# Fitting an antibody to a GST C-terminal domain-containing protein

How does an antibody grip a largely helical surface where acidic side chains mingle with glutamines, tyrosines and leucines? Covering hydrophobic groups is usually favorable, but polar groups stripped of water need new partners. That is the problem posed by this site on a GST C-terminal domain-containing protein from Rotaria sordida.

Target: MGTTPQEEALVMMLCEEAHDVRAKFRALCNKPNGGSDAEKNEFLATVLGVFFKQLDALLSKQNRKFAVSDEPTVADFLLYEYIDYCLSFDDEHKLLEQYPNVQQLLQQIQELPELKEYIATTHAQVPINIKSAKFGATVIKQK

Starting antibody Fv: VH: EVQLVESGGGLVQPGGSLRLSCAASGFFSHSGSDHWVRQAPGKGLEWVASIRSLSGKTYYADSVKGRFTISADTSKNTAYLQMNSLRAEDTAVYYCARRTVPAYFAYWGQGTLVTVSS VL: DIQMTQSPSSLSASVGDRVTITCRASQSISNELAWYQQKPGKAPKLLIYSASNLQSGVPSRFSGSRSGTDFTLTISSLQPEDFATYYCQQIYNRPPTFGQGTKVEIK

Structure prediction before any mutation:
């Protein structure tokens, strides 16, 4: 969480937005065929693209190292984790390349040693895709 | 700190085999891919092969197709390049690189030398 | 396969010079081009991503630009540590191909 009421509210808002995007991604991945190319492209253009545009604009307005603060918060780790899964559809990352502030944020978070620990303690062993999904079915085990 | 470490290079005769490994630490990515890029002595960079981390899909340069096999063990955070039927023109420094978020080769190992010579 | 043609193949320059290196793609690749620096015996280092975005920790004297399928890496004031070989790479389609390289040498 952030250290001020305003930072705490922003953390909660970003976590809720990340959760909403992940929920739509998961629903698409759980379809019998893992979603068609057309459905994946629709998700990229609408759900993820709108989210990236809003997030990039938010990040461009602030002079902070991370999304909420100069120190990482849970919002940063959720953003990285959920966007990373969604980018499984962005082959060659053609959508992400349009949003330089999002790219920079993800790169900074990716390099944090705390990220590995966060994933291991909060999301380990729970696949974003089930075995019947065609995309991202492999489970990464960290224990 | 993010690190990639290659191993398994060495001297081998034409027609021989070697298996390269790329162990990663400090990485976590579901959207990522592991890549091998080689550089013959005095020459430029040549992409060799890649594997997508979660799907396991593999891709090869035409120059190595049918002879090289890329694989990964995600539980060990390690990628492998099995090189068979080696030829003199396969002599190169072999780098592993990761394409993660963002989708660029920001992370490279220091390389492992493969020499194919009689 | 998308071919990336770099020019020049080599150049000589003095410290303080403005240096430009050009890379042309054989087809449209949008902004999906990276520039790398490589010093002898070392792995390549990412300088520029998405044609014009500076990688973290890279000095601001480096910049990249795009005009159609032509991409340019510029070093505004060459420093002693900038003598190296530079590669472009497209990531638009597989295989992710590299240019042939440009060696920047001391005049």
């Amino acid at each position: 969480m952030g250290t001020t009421p305003q930072e705490e509210a922003l953390v909660m808002m970003l976590c809720e937005e990340a959760h909403d995007v992940r929920a739509k991604f998961r629903a698409l991945c759980n379809k019998p065929n893992g979603g068609s190319d057309a459905e994946k492209n629709e998700f990229l253009a609408t759900v993820l693209g709108v989210f990236f545009k809003q997030l990039d604009a938010l990040l461009s307005k602030q002079n902070r190292k991370f999304a909420v603060s100069d120190e990482p918060t849970v919002a940063d780790f959720l953003l990285y984790e959920y966007i990373d899964y969604c980018l499984s559809f962005d082959d060659e990352h053609k959508l992400l390349e349009q949003y330089p502030n999002v790219q920079q944020l993800l790169q900074q978070i990716q390099e944090l040693p705390e990220l590995k620990e966060y994933i291991a303690t909060t999301h380990a062993q729970v696949p974003i895709n089930i075995k019947s999904a065609k995309f991202g079915a492999t489970v990464i085990k960290q224990k | 700190e993010v690190q990639l470490v290659e191993s398994g290079g060495g001297l081998v005769q034409p027609g021989g085999s070697l298996r390269l490994s790329c162990a990663a630490s400090g990485f976590f990515s579901h959207s990522g891919s592991d890549h091998w890029v080689r550089q013959a002595p005095g020459k430029g960079l040549e992409w060799v092969a890649s594997i997508r981390s979660l799907s396991g899909k593999t891709y090869y340069a035409d120059s190595v197709k049918g002879r090289f096999t890329i694989s990964a063990d995600t539980s060990k955070n390690t990628a492998y390049l099995q090189m068979n039927s080696l030829r003199a023109e396969d002599t190169a420094v072999y780098y592993c690189a990761r394409r993660t978020v963002p989708a660029y080769f920001a992370y490279w190992g220091q390389g492992t030398l493969v020499t194919v010579s009689s | 396969d998308i071919q990336m043609t770099q020019s020049p193949s080599s150049l000589s320059a003095s410290v303080g010079d403005r240096v430009t290196i050009t890379c042309r793609a054989s087809q449209s690749i949008s902004n999906e081009l990276a520039w790398y620096q490589q010093k002898p015996g070392k792995a390549p280092k990412l300088l520029i991503y998405s044609a014009s975005n500076l990688q973290s920790g890279v000095p601001s004297r480096f910049s990249g630009s795009r005009s159609g399928t032509d991409f340019t890496l510029t070093i505004s004031s060459l420093q002693p540590e900038d003598f190296a070989t530079y590669y472009c790479q497209q990531i638009y389609n597989r295989p992710p191909t590299f240019g042939q390289g440009t060696k920047v040498e001391i005049k």

Residues are numbered sequentially along each chain, not by an antibody convention. All structures and binding effects here come from computation rather than measurement. Each trial mutates the baseline, the best design so far.

## Trial 1

Is heavy-chain Phe28→Met + Val101→Pro bad news for binding?

Result: Yes, predicted binding weakens, so the baseline stays. Heavy-chain Phe28 ordinarily touches target Ile140, while Val101 rests against target Asp84, Leu87 and Leu106 and hydrogen-bonds through its backbone to target Gln110. The variant cannot be placed reliably. Proline may distort the loop, but either mutation could be responsible.

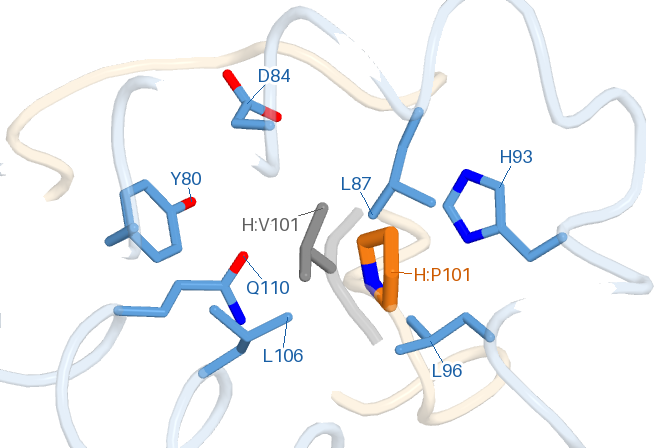
Heavy-chain Val101→Pro is overlaid on the baseline pose near target Asp84, Leu106 and Gln110, with the old side chain gray, the new orange and target residues blue. Only one of the repeated predictions is pictured each time, with dashes for its possible hydrogen bonds; the text follows the consensus of the predictions, so the two can differ.

## Trial 2

Would light-chain Arg94→Gly hurt how the antibody sticks?

Result: Yes, it is predicted to hurt, and arginine stays. Its salt bridges to target Asp91 and Glu92 are impossible for glycine, and the variant's pose is uncertain. Positive charge appears to suit this acidic loop.

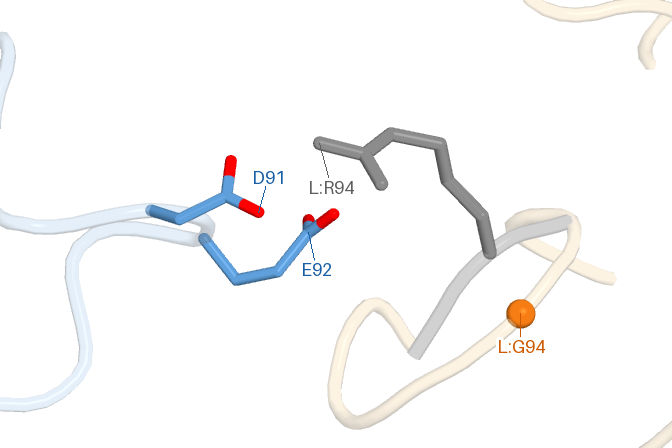
Light-chain Arg94→Gly is overlaid on the baseline pose beside target Asp91 and Glu92.

## Trial 3

Should heavy-chain Tyr107→Gln keep, gain or lose binding?

Result: It is likely to gain, and becomes the baseline. This CDR-H3 tyrosine only grazes target Gln110 and Glu111, and glutamine finds no lasting partner. The contacts do not explain the improvement.

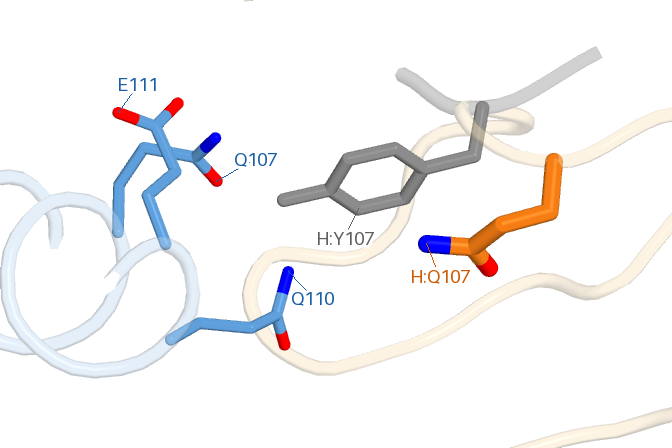
Heavy-chain Tyr107→Gln appears with target Gln107, Gln110 and Glu111.

## Trial 4

Does heavy-chain Ser29→Pro + Ser31→Gly improve affinity?

Result: No, predicted affinity drops sharply, and the pair is discarded. Both CDR-H1 serines hydrogen-bond to target Asp84 in the baseline, whereas the variant has no dependable pose. Losing hydroxyls suited to a carboxylate may be the cause, as may altered loop flexibility.

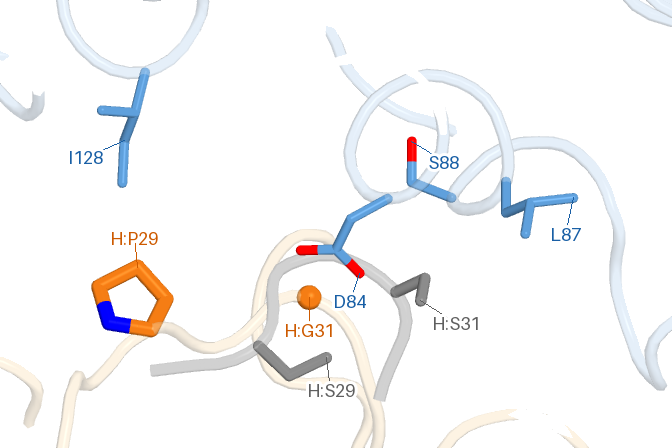
Heavy-chain Ser29→Pro + Ser31→Gly is overlaid on the baseline pose near target Asp84 and Leu87.

## Trial 5

Would light-chain Ser30→Ala be worth keeping?

Result: Not especially; computed binding barely changes, and the baseline stands. A glancing contact with target Glu97 fades, while heavy-chain His30 gains a hydrogen bond to target His123. This peripheral hydroxyl seems dispensable.

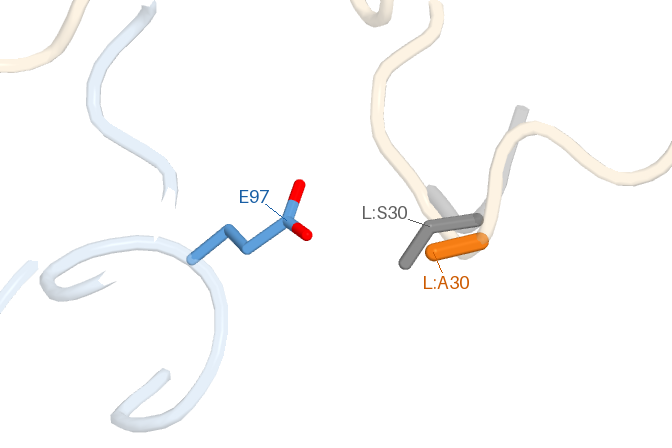
Light-chain Ser30→Ala appears with target Glu97.

## Trial 6

Would you expect heavy-chain Pro102→Val + light-chain Tyr49→Leu to loosen the antibody's hold?

Result: No, the modelled hold tightens, and both join the baseline. In CDR-H3, valine keeps proline's contact with target Gln107 and also reaches Leu106. The framework leucine meets target Gln107 as tyrosine does, and heavy-chain Thr100 settles against target Gln110. Added hydrophobic contact plausibly helps, though neither mutation is tested alone.

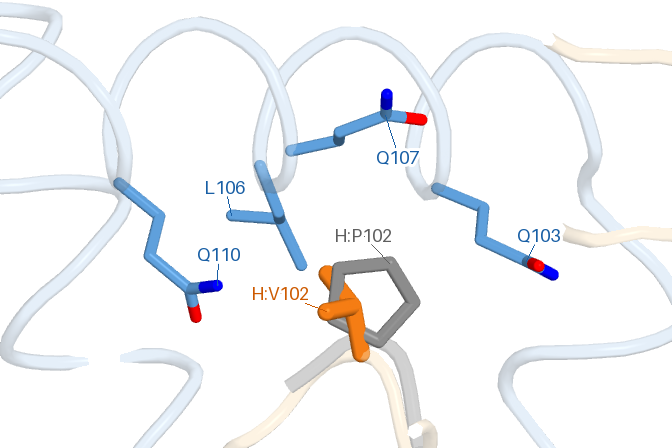
Heavy-chain Pro102→Val appears with target Gln103, Leu106, Gln107 and Gln110.

## Trial 7

Does heavy-chain Ser31→His + Leu54→Arg spell trouble for binding?

Result: Yes, predicted binding is far weaker, so neither is kept. Histidine lies against target Asp84, Tyr85 and Ser88 but lacks serine's hydrogen bonds to Asp84. Arginine, like leucine, touches target Ser88. Heavy-chain Arg99 also loses its hydrogen bond to target His93. The ring may be too bulky for serine's niche, although arginine could share the blame.

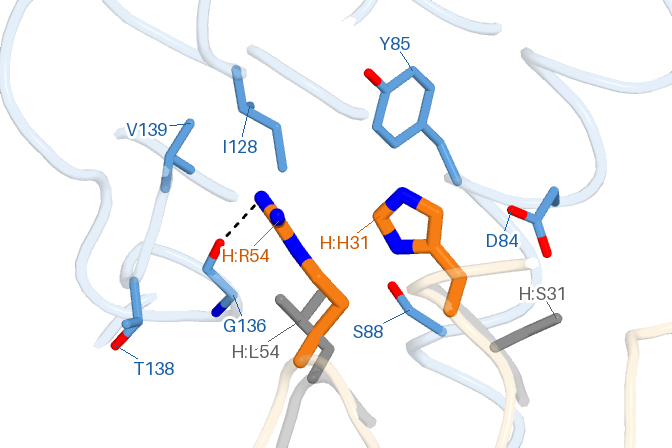
Heavy-chain Ser31→His + Leu54→Arg appears with target Asp84, Tyr85 and Ser88.

## Trial 8

Would heavy-chain Leu54→Ser make the antibody stick less well?

Result: No, it is expected to have no real effect, and the baseline stays. Serine preserves this CDR-H2 contact with target Ser88 and adds a hydrogen bond to its backbone. That bond may merely replace one to water.

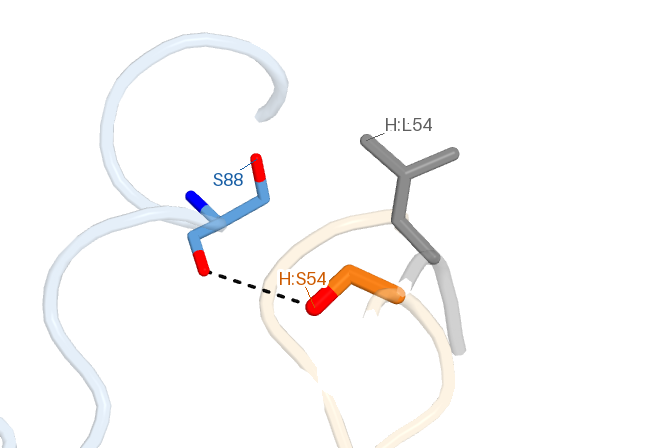
Heavy-chain Leu54→Ser appears beside target Ser88.

## Trial 9

Is heavy-chain Gly32→Arg + Lys57→Met expected to keep, gain or lose binding?

Result: It is predicted to lose heavily, and is set aside. The original glycine and lysine only brush target Asp84 and Asp91, respectively, and the variant's placement is unresolved, so contacts explain little. CDR-H1 may need glycine's compactness, or lysine's charge may matter.

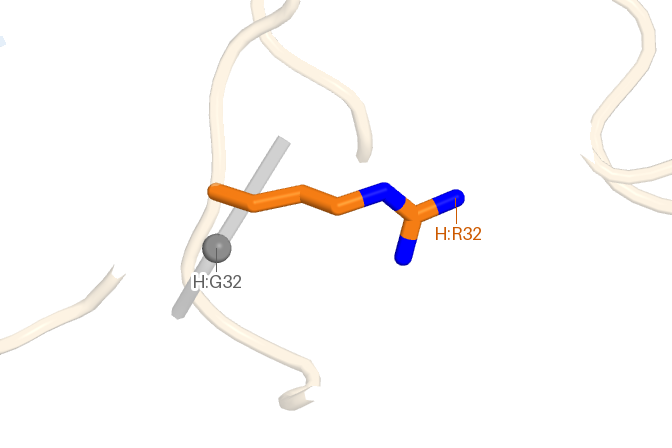
Heavy-chain Gly32→Arg is shown with no target residue close enough to draw.

## Trial 10

Does heavy-chain Val101→Arg + light-chain Asn53→Thr raise affinity?

Result: No, computed affinity falls steeply, and neither is adopted. Arginine retains valine's contacts with target Tyr80, Asp84 and Leu106, reaches Leu87 and even forms a salt bridge with Asp84. Threonine, like asparagine, skims target Gln107, while heavy-chain Arg99 loses its hydrogen bond to target His93. Crowding a long, charged side chain among hydrophobic neighbors may cost more than the bridge repays, though its effect is not isolated.

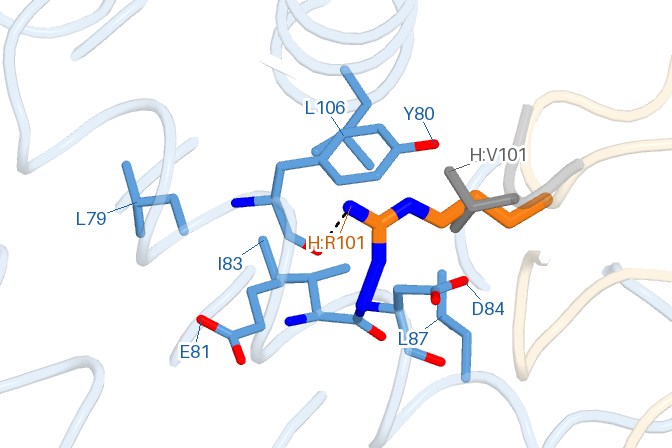
Heavy-chain Val101→Arg appears with target Tyr80, Asp84, Leu87 and Leu106.

## Trial 11

Would heavy-chain Ser29→Asp + Arg99→His be worth adopting?

Result: Not especially; predicted binding is about level, so the baseline holds. Aspartate trades serine's hydrogen bond to target Asp84 for one to Tyr80, placing its negative charge beside Asp84. Histidine still touches target His93, without arginine's hydrogen bond. Target Asp91 gains a salt bridge to heavy-chain Lys57 and loses one to light-chain Arg94. These changes may cancel.

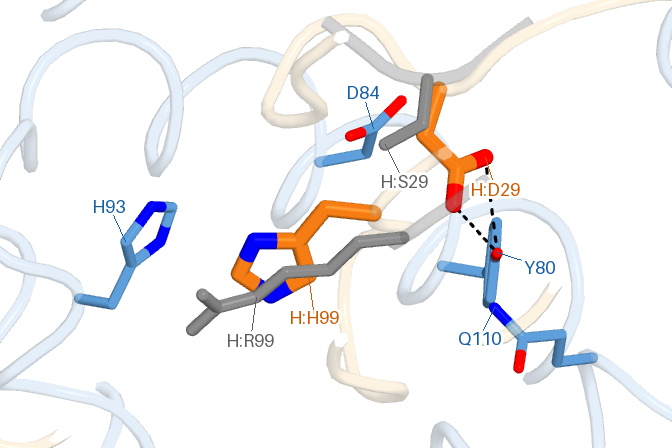
Heavy-chain Ser29→Asp + Arg99→His appears with target Tyr80, Asp84 and His93.

## Trial 12

Would heavy-chain Ser31→Ala + Arg52→Tyr loosen the grip?

Result: Yes, the modelled grip loosens, and both are dropped. Alanine hydrogen-bonds to target Asp84 through its backbone but lacks serine's hydroxyl. Tyrosine leans on target Asp91 without arginine's salt bridge or hydrogen bond, and light-chain Arg94 loses its bonds there too. Depriving the aspartates of these partners probably contributes.

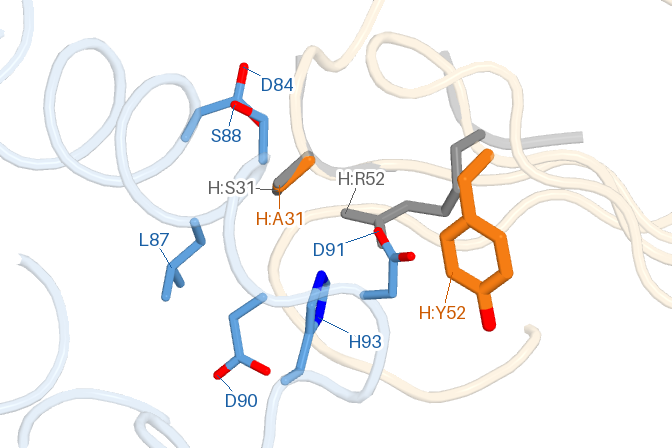
Heavy-chain Ser31→Ala + Arg52→Tyr appears with target Asp84, Asp91 and His93.

## Trial 13

Is heavy-chain Leu54→Ser + light-chain Glu32→Met bad news for binding?

Result: No, the prediction is good news, and both enter the baseline. Glutamate sits near the like-charged target Glu97, whereas neutral methionine lies against target Lys94 and Glu97. Serine keeps leucine's contact with target Ser88. The pose shifts, bringing heavy-chain Val102 against target Gln103 and heavy-chain Tyr104 against target Glu97, while light-chain Arg94 loses its bridge to target Glu92. Since the serine alone changes little in trial 8, methionine probably drives the gain, perhaps by relieving repulsion.

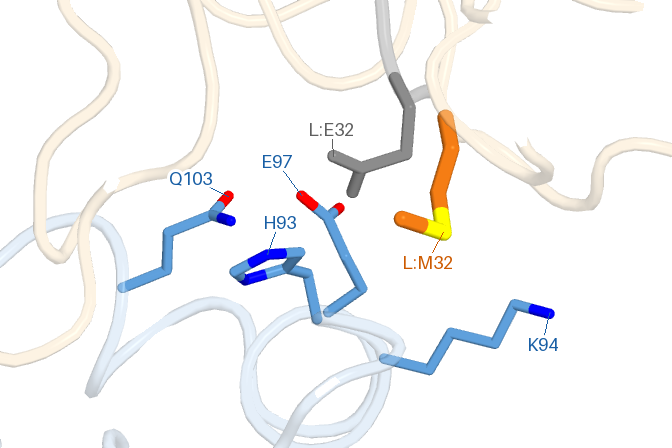
Light-chain Glu32→Met appears with target Lys94 and Glu97.

## Trial 14

Would heavy-chain Gln107→Tyr + light-chain Asn53→Leu hurt binding?

Result: No, little effect is predicted, and the baseline stays. The pose shifts, but both positions remain peripheral. Tyrosine grazes target Gln110 and Glu111 where glutamine has no stable contact, and leucine extends asparagine's faint touch on target Gln103 to Gln104 and Gln107. Restoring tyrosine without evident cost suggests that the gain in trial 3 depends on context.

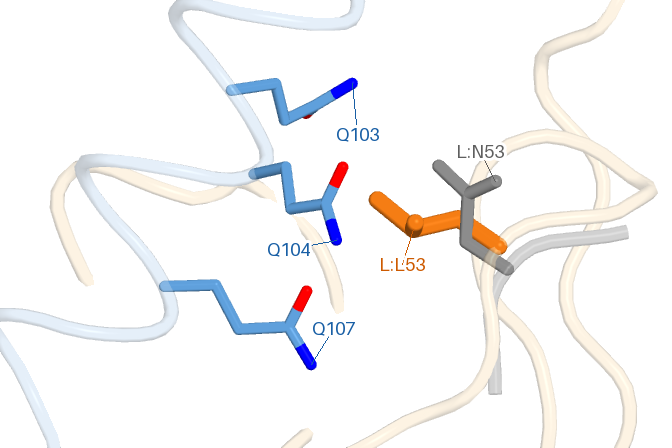
Light-chain Asn53→Leu appears with target Gln103, Gln104 and Gln107.

## What does this target want from a binder?

The best design, from trial 13, carries heavy-chain Leu54→Ser + Pro102→Val + Tyr107→Gln and light-chain Glu32→Met + Tyr49→Leu. Its interface is confidently modelled, and its predicted binding is far better than the starting design's.

Final sequence: VH: EVQLVESGGGLVQPGGSLRLSCAASGFFSHSGSDHWVRQAPGKGLEWVASIRSSSGKTYYADSVKGRFTISADTSKNTAYLQMNSLRAEDTAVYYCARRTVVAYFAQWGQGTLVTVSS VL: DIQMTQSPSSLSASVGDRVTITCRASQSISNMLAWYQQKPGKAPKLLILSASNLQSGVPSRFSGSRSGTDFTLTISSLQPEDFATYYCQQIYNRPPTFGQGTKVEIK

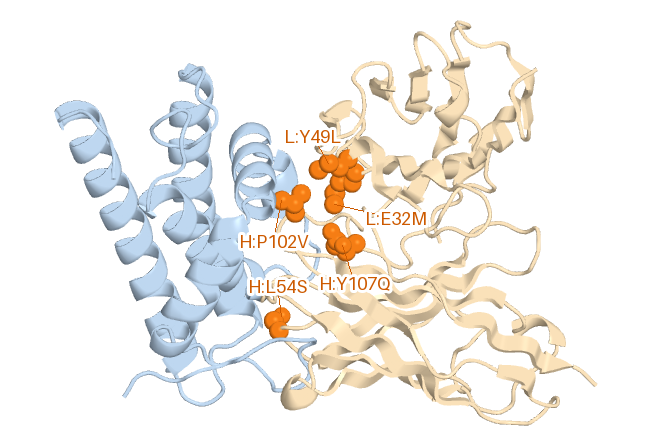
The final complex shows the target in pale blue, the antibody in pale orange and the mutated side chains as orange spheres.

The predictions favor hydrogen-bond donors around target Asp84, supplied by heavy-chain Ser29, His30 and Ser31, although position 29 tolerates aspartate in one pairing. They favor positive charge facing target Asp91, from heavy-chain Arg52 and light-chain Arg94. Compact hydrophobic side chains at heavy-chain 101 and 102 appear to suit the patch around target Leu106, as does an uncharged one at light-chain 32 beside target Glu97.

Largely on the evidence of paired mutations, the predictions discourage replacing heavy-chain Ser31, putting arginine at heavy-chain 32, or putting arginine or proline at heavy-chain 101. They also argue against removing the arginines that face the acidic loop, or leaving a negative charge at light-chain 32.